# Variants of a minibinder against a Streptomyces DUF4279 protein

The target is a DUF4279 domain-containing protein from Streptomyces.

Target sequence: MTLAIKKGDLDPGEITRRLNLQPSAVRLPGPDRWDPRGDTDGQWRLQCDERTTKVFSEQLDVILSAIEGQAQILGALKVEGCNVELAVSGYGDNDSQLSFSNSEMARVSRLGIPLTLTPSLSER

Starting binder: MIKIKNITYKEEIVEYEDEDGDIVKEIIFYPEEDPDNEKSIPIRGKFKKDKSGKEELTIELTFPKPPEDPLEALQIGAKQFGFEIKEKN

Folding the sequences together gives this model.
Amino acid sequence: MTLAIKKGDLDPGEITRRLNLQPSAVRLPGPDRWDPRGDTDGQWRLQCDERTTKVFSEQLDVILSAIEGQAQILGALKVEGCNVELAVSGYGDNDSQLSFSNSEMARVSRLGIPLTLTPSLSER
Amino acid sequence: MIKIKNITYKEEIVEYEDEDGDIVKEIIFYPEEDPDNEKSIPIRGKFKKDKSGKEELTIELTFPKPPEDPLEALQIGAKQFGFEIKEKN
Repeated sequence: MTLAIKKGDLDPGEITRRLNLQPSAVRLPGPDRWDPRGDTDGQWRLQCDERTTKVFSEQLDVILSAIEGQAQILGALKVEGCNVELAVSGYGDNDSQLSFSNSEMARVSRLGIPLTLTPSLSER
Repeated sequence: MIKIKNITYKEEIVEYEDEDGDIVKEIIFYPEEDPDNEKSIPIRGKFKKDKSGKEELTIELTFPKPPEDPLEALQIGAKQFGFEIKEKN
């Protein structure tokens, strides 16, 4: 599960400073910068995956606990032109079942950022 | 055209080939009767088929305002693309 912040001329160090959060990964703007509108992007990513816990609700709680106090800064980043999203990708072996509680979704919706889901299509 | 919680959504379909030659189809549902998104959420699906024939679906749900029932909004939105989300207690 990943909080992703992307922008054509992103300064990941500034994102770290403003959020007061160490990222799991950063990417400086890359070689696909020939598009003057800011194509491939600097990225700032905060990840919680199976290395931390295999329990989905715990991954979500770790991410939300880190960022929900920063919703105003996340909103400011969106206004400044950043693409800010909470991304859920991959899922269990036997189907595409994701589950959320009402309280989890209330926390997600209050962030004011998009929730992005990428299920596997290889199967069903 | 779809209906979610008595809100009619208009459907816009955009197909294009990206710079890598991959075929992209976006299906955008936006509310016709709830312009301030008080009871609805914008829903977007992006289908991408790469050169090897691998397909990927990305579903994006935007929360301009916290909806009255965020879990239900997510379930309804995801269901439009055949993706079921379970309620956990």

All structures and effects on binding are estimates from a prediction model, not measurements.

## The helix, pairing strand and C-terminal loop

The first variant combines Leu57→Gln, Pro70→Leu and Leu74→Phe. The binder's Leu57 rests against target Leu121, while in its helix Pro70 meets target Met105 and Ser109, and Leu74 meets target Phe100, Met105, Leu115 and Leu117. Under these changes, predicted affinity drops sharply. No reliable complex emerges; larger helix side chains may crowd the surface, but the changes cannot be separated.

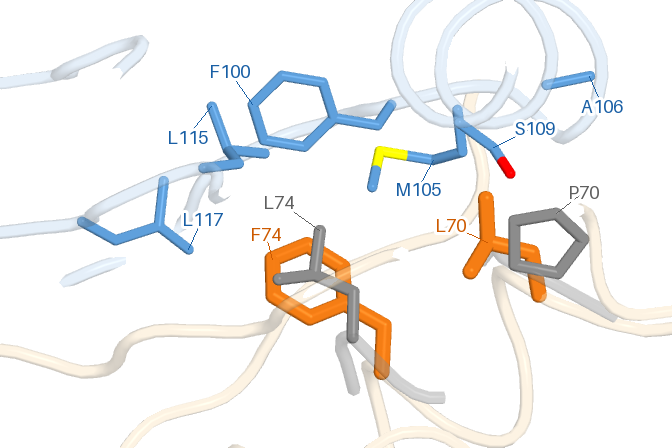
Leu74→Phe and Pro70→Leu near target Phe100, Met105, Ser109 and Leu117, with old side chains gray, new ones orange and target residues blue. Throughout, dashed lines are the polar contacts of just the one model drawn; a bond that most other predictions lack is treated as absent in the text.

Pro70→Ile alone replaces the proline lying against target Met105 and Ser109. Predicted affinity is greatly diminished relative to the starting design. The binder has no dependable placement, suggesting that proline's compact ring fits here, or shapes the helix, in a way isoleucine cannot.

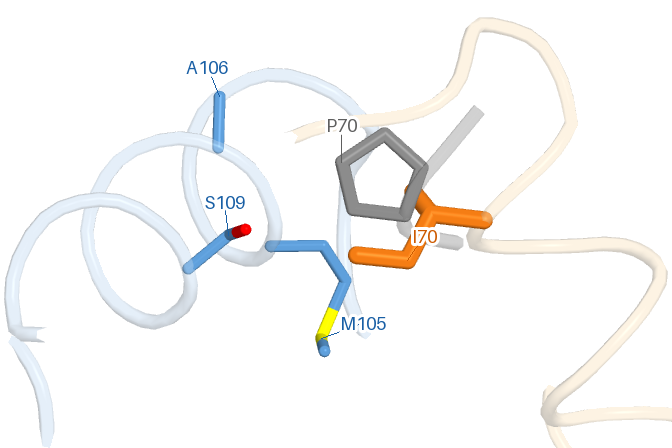
Pro70→Ile beside target Met105, Ala106 and Ser109.

Thr62→Val comes with Lys88→Asp. Thr62 grazes target Pro114, whereas Lys88 lies along target Ser99 and Phe100, hydrogen-bonds to the Phe100 backbone and forms a salt bridge with target Glu104. With both introduced, computed affinity falls steeply. The binding mode becomes uncertain, plausibly because aspartate turns attraction to Glu104 into repulsion, although the valine may contribute.

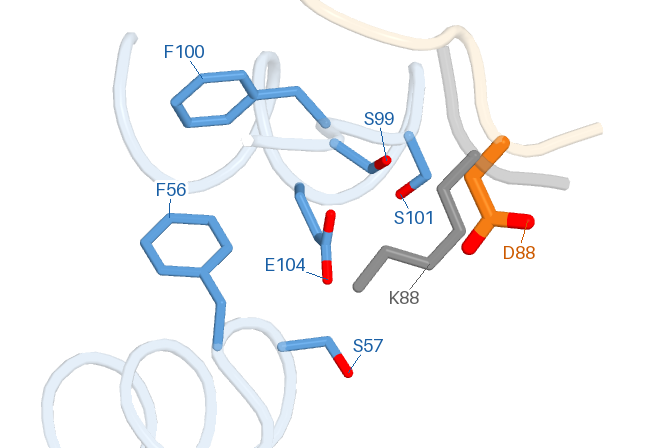
Lys88→Asp with target Ser99, Phe100, Ser101 and Glu104.

Leu61→Ile alters a strand residue whose backbone hydrogen-bonds to target Leu115. The change is predicted to weaken affinity. The model cannot settle on a complex; branching next to the backbone may fit poorly where the two strands pair.

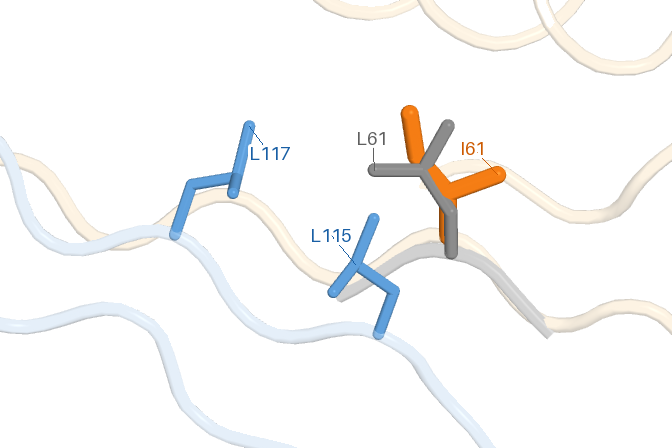
Leu61→Ile next to target Leu115 and Leu117.

Leu57→Gly and Ile85→Arg replace the side chains touching target Leu121 and target Leu98 and Phe100, respectively. The prediction for this pair is that binding is far down. No trustworthy arrangement results, and either change could be responsible: glycine removes a nonpolar contact, while arginine brings charge to a hydrophobic patch.

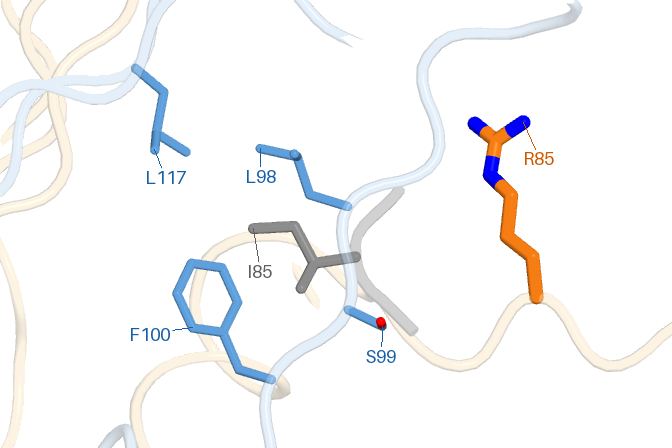
Ile85→Arg, overlaid on the earlier design's pose, near target Leu98, Phe100 and Leu117.

## The strand and positions away from the interface

Leu61→Phe returns to the residue paired through its backbone with target Leu115. Against the target, this variant is predicted to perform better than the starting design, and it becomes the working design. Phe61 keeps the backbone bond and adds contact with target Leu117, so the ring probably fills hydrophobic space that leucine leaves open.

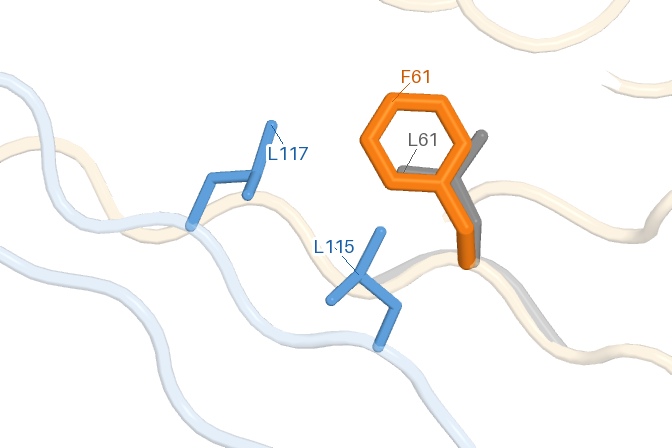
Leu61→Phe beside target Leu115 and Leu117.

Phe47→Tyr accompanies Glu60→Thr. Phe47 has no persistent target contact, while Glu60 touches target Pro114 and sits near the similarly charged target Glu85. Under these changes, modelled affinity goes up, and both are kept. Thr60 hydrogen-bonds to target Thr116, and Tyr47 brushes target Leu121. Trading repulsion for a hydrogen bond is a likely explanation, though neither change is tested alone.

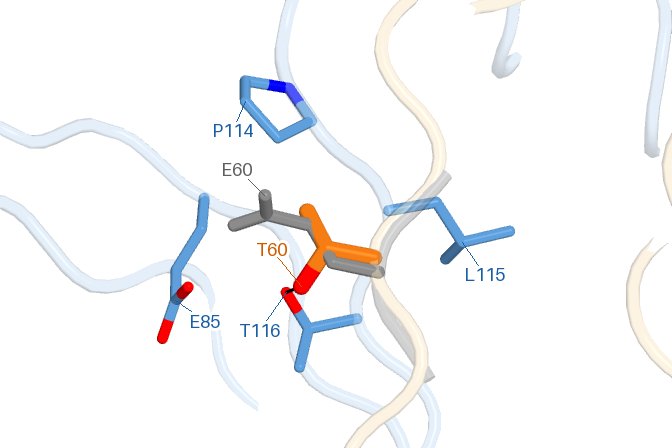
Glu60→Thr among target Glu85, Pro114, Leu115 and Thr116.

The next variant carries Glu19→Phe, Leu74→Gln and Lys86→Arg. Glu19 has no lasting contact, Leu74 sits against target Phe100, Met105 and Leu115, and Lys86 makes backbone bonds with target Leu98 and Phe100. Predicted affinity is much diminished versus the working design. The complex is poorly defined. Arginine could preserve backbone bonds, so polar glutamine in a hydrophobic site is the likelier culprit.

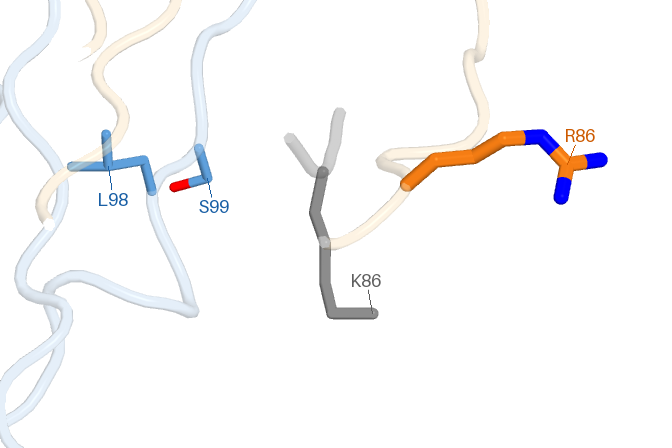
Lys86→Arg, overlaid on the earlier design's pose, beside target Leu98 and Ser99.

Ile13→Thr and Pro42→His change strand residues that make no regular contact with the target. With these introduced, computed affinity rises, and both join the working design. Neither new residue engages the target, so the contacts do not explain the gain; an effect on the binder's own fold is possible.

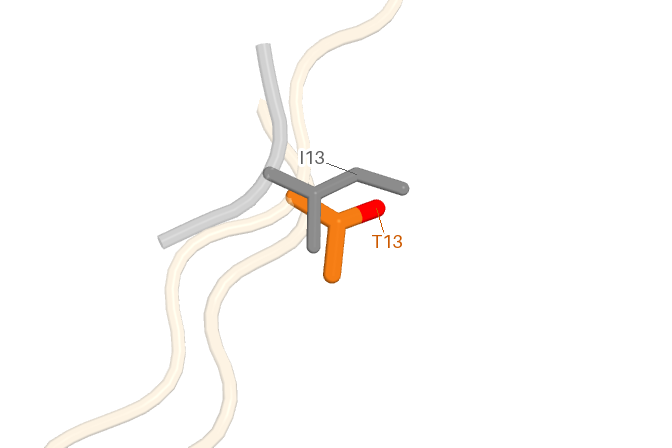
Ile13→Thr, with no target residue close enough to show.

## The flanking loops and helix

Thr60→Ala, Phe63→Glu and Phe83→Tyr come together. Thr60 hydrogen-bonds to target Thr116, Phe63 touches target Ser109, and Phe83 covers target Leu98, Leu117 and Pro119. The combination is predicted to weaken affinity severely. No convincing complex forms in the model. Losing a hydrogen-bonding group, replacing a ring with a charge and adding a hydroxyl near nonpolar residues could each contribute.

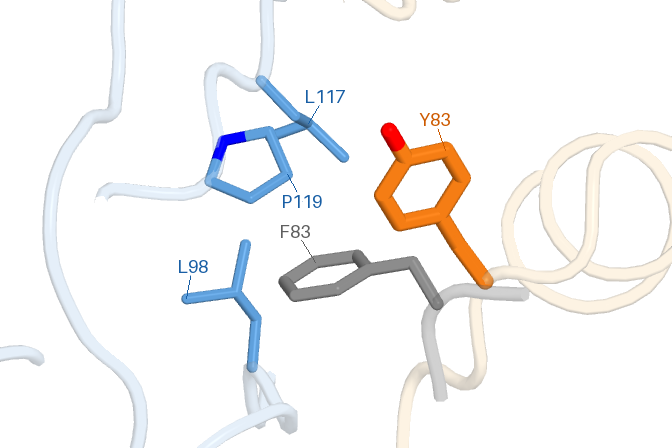
Phe83→Tyr near target Leu98, Leu117 and Pro119.

Another variant combines Lys39→Asp, Thr62→Glu and Phe83→Leu. Lys39 makes no consistent contact, Thr62 skims target Pro114, and Phe83 lies over target Leu98, Leu117 and Pro119. Here, predicted binding is up, and all three changes are carried forward. Glu62 sits more fully against Pro114, Leu83 retains Leu117 and Pro119, and Asp39 stays unengaged. Glutamate's longer chain may help, but the credit cannot be divided.

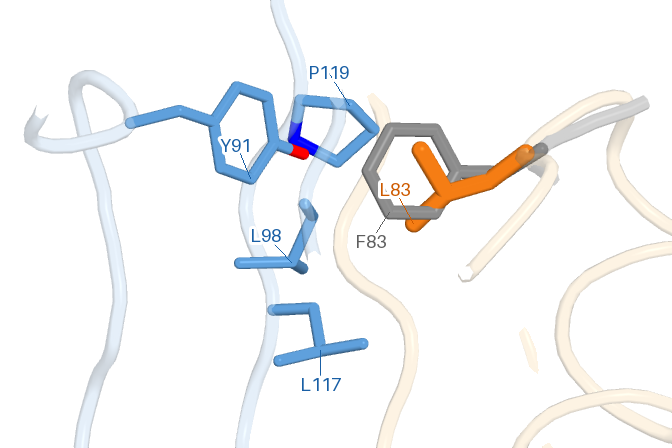
Phe83→Leu with target Tyr91, Leu98, Leu117 and Pro119.

Asp20→Asn is paired with Leu71→Tyr. Asp20 has no stable contact, whereas Leu71 nestles against target Phe100, Asn102 and Met105. This variant is expected to perform far worse than the working design. Asn20 remains unengaged, and Tyr71 only grazes Met105. The binder's Phe63 and Pro66 lose contacts with the target helix, while its Leu83 and Glu84 reach target Ser96, suggesting that the bulky ring shifts the binder.

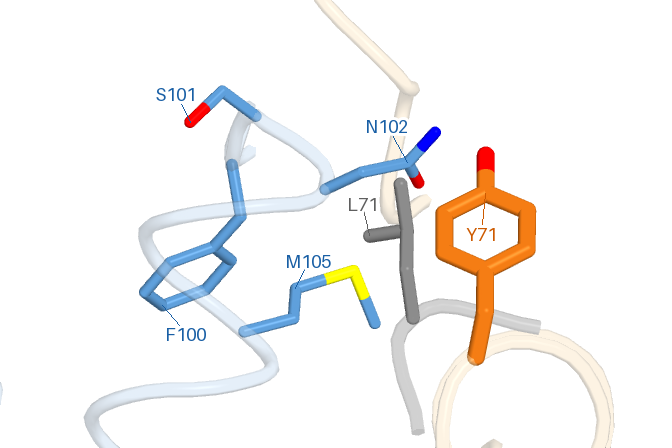
Leu71→Tyr beside target Phe100, Asn102 and Met105.

## The strand near target Pro119 and Leu121

Glu56→Val and Leu57→Ile alter neighbors: Glu56 lightly touches target Leu121, and Leu57 contacts both target Pro119 and Leu121. Under these changes, predicted affinity holds roughly steady, and the working design is unchanged. Val56 now meets Leu121 while Ile57 keeps only Pro119, so contact appears to be redistributed rather than added.

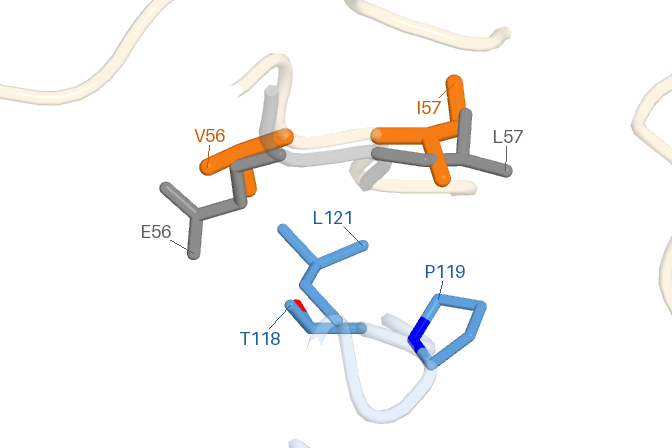
Leu57→Ile and Glu56→Val near target Thr118, Pro119 and Leu121.

Leu57→Ile alone changes the same residue facing target Pro119 and Leu121. Predicted affinity is essentially retained, and the working design keeps leucine. Isoleucine preserves both contacts, suggesting that this site accepts either aliphatic shape.

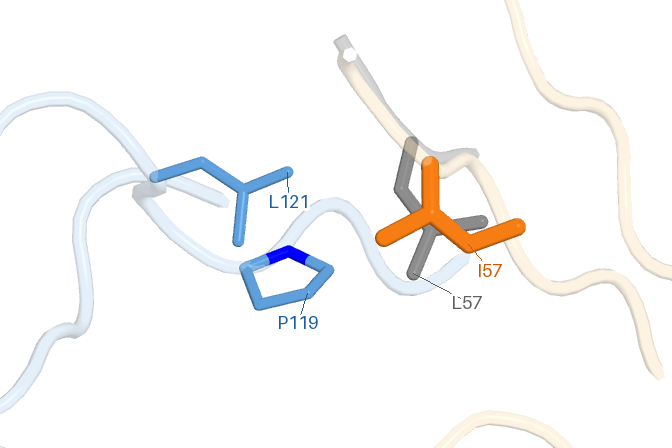
Leu57→Ile against target Pro119 and Leu121.

Leu57→Lys comes with Phe61→Tyr. Leu57 covers target Pro119 and Leu121, while Phe61 bonds to the backbone of target Leu115 and touches target Leu117. With both introduced, modelled affinity falls. Tyr61 keeps those interactions, but Lys57 only skims target Leu117, Thr118 and Pro119, and the binder's Leu71 loses target Phe100. Small gains along the strand do not compensate. Lost hydrophobic contact at position 57 may be the cause, though the tyrosine hydroxyl could also matter.

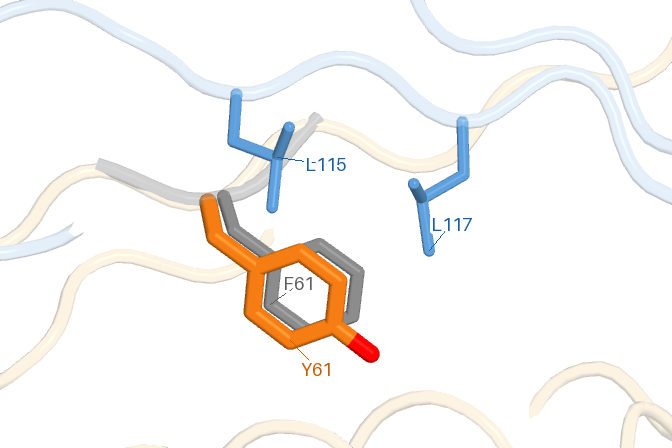
Phe61→Tyr beside target Leu115 and Leu117.

## Contacts around the target's helix and strand

Glu62→Ser and Leu71→Phe replace residues touching target Pro114 and target Phe100, Asn102 and Met105, respectively. The pair is predicted to weaken affinity. Ser62 hardly reaches Pro114, and although Phe71 keeps leucine's partners, the binder's Ile85 loses Phe100. The shorter serine, crowding by the ring, or both may be responsible.

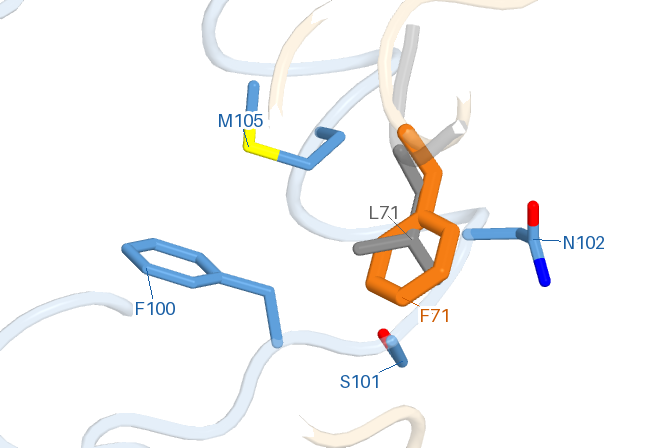
Leu71→Phe near target Phe100, Asn102 and Met105.

Ile59→Leu accompanies Glu87→Leu. Ile59 pairs with the backbone of target Leu117 and touches target Pro119; Glu87 hydrogen-bonds to target Asn102. For this variant, predicted binding is down. Leu59 keeps the backbone bond but loses Pro119, and Leu87 rests against target Ser101 without the hydrogen bond. These losses probably outweigh a new contact between the binder's Leu74 and target Leu115.

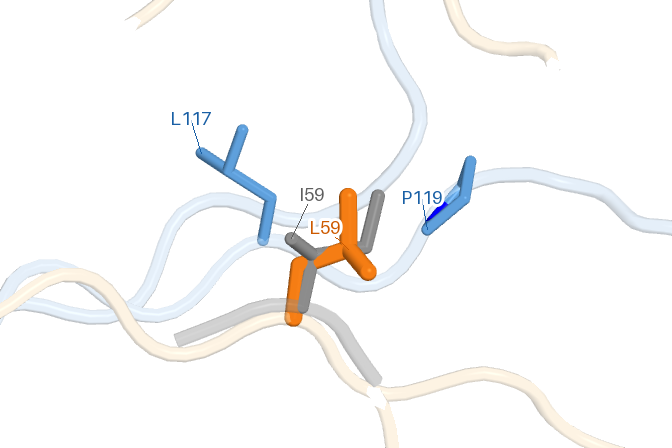
Ile59→Leu with target Leu117 and Pro119.

Glu62→Asn and Phe63→Val shorten side chains that meet target Pro114 and target Met105 and Ser109, respectively. This variant is predicted to perform far worse than the working design. Its position on the target is unresolved, perhaps because the smaller residues no longer span the gap.

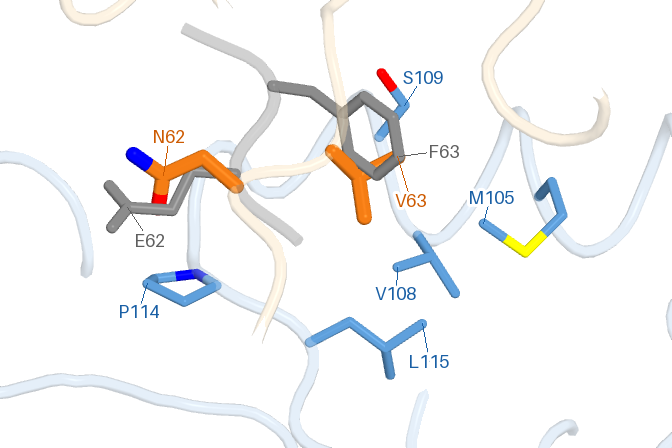
Phe63→Val and Glu62→Asn near target Met105, Ser109, Pro114 and Leu115.

Leu71→Ile and Ile85→Leu exchange isomers. Leu71 contacts target Phe100, Asn102 and Met105, and Ile85 contacts target Leu98 and Phe100. Under these changes, computed affinity drops sharply. Leu85 adds target Leu117, but Ile71 loses Met105. The binder's Phe63, Leu74 and Glu87 also lose their contacts with target Met105, Phe100 and Asn102, respectively, suggesting that altered branching unsettles the surrounding fit.

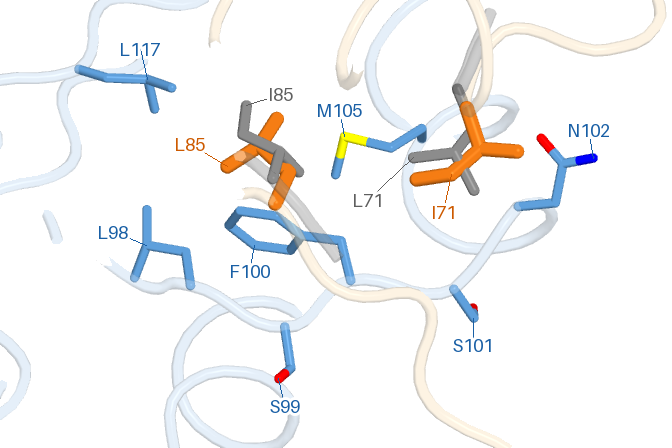
Leu71→Ile and Ile85→Leu among target Leu98, Phe100, Asn102, Met105 and Leu117.

## What the target favors

The best design carries Ile13→Thr, Lys39→Asp, Pro42→His, Phe47→Tyr, Glu60→Thr, Leu61→Phe, Thr62→Glu and Phe83→Leu. It is predicted to bind far better than the starting design, with a confidently modelled interface.

Final binder: MIKIKNITYKEETVEYEDEDGDIVKEIIFYPEEDPDNEDSIHIRGKYKKDKSGKEELTITFEFPKPPEDPLEALQIGAKQFGLEIKEKN

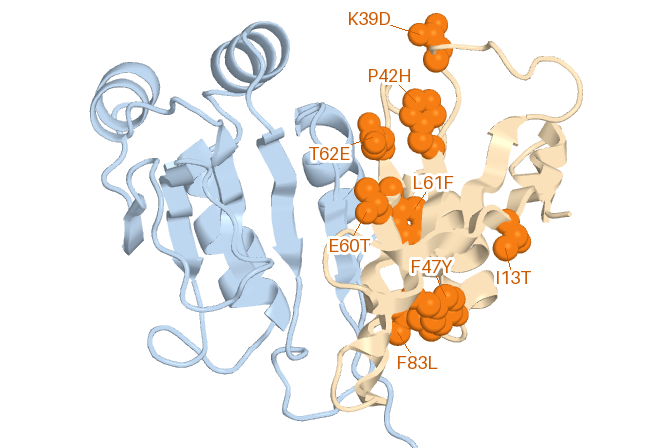
The final complex, with the target pale blue, the binder pale orange and side chains that differ from the start as orange spheres.

The predictions favor backbone pairing at two sites: binder residues 59 and 61 with target Leu117 and Leu115, and binder residues 86 and 88 with target Leu98 and Phe100. Along the binder's strand, they favor leucine or isoleucine at 57, isoleucine at 59 and phenylalanine at 61, the only gain traced to a single change. Glutamate at 62 reaches target Pro114. Uncharged threonine at 60 avoids repulsion from target Glu85, although its hydrogen bond is not a steady feature of the final complex.

Around target Phe100, Met105 and Ser109, the favored binder residues are nonpolar and closely fitted: Phe63, Pro66, Pro70, Leu71 and Leu74. The binder's Leu83 and Ile85 cover the adjoining hydrophobic surface, while its Glu87 and Lys88 supply polar partners for target Asn102 and Glu104.

The predictions argue most directly against isoleucine at 61 or 70. Evidence from combined changes also disfavors polar or charged residues at 57, 63, 74 and 85, aromatic rings at 71 and 74, shorter side chains at 62 and 63, and a negative charge at 88. Even exchanging leucine and isoleucine is not a safe assumption, since shape appears to matter here as much as hydrophobicity.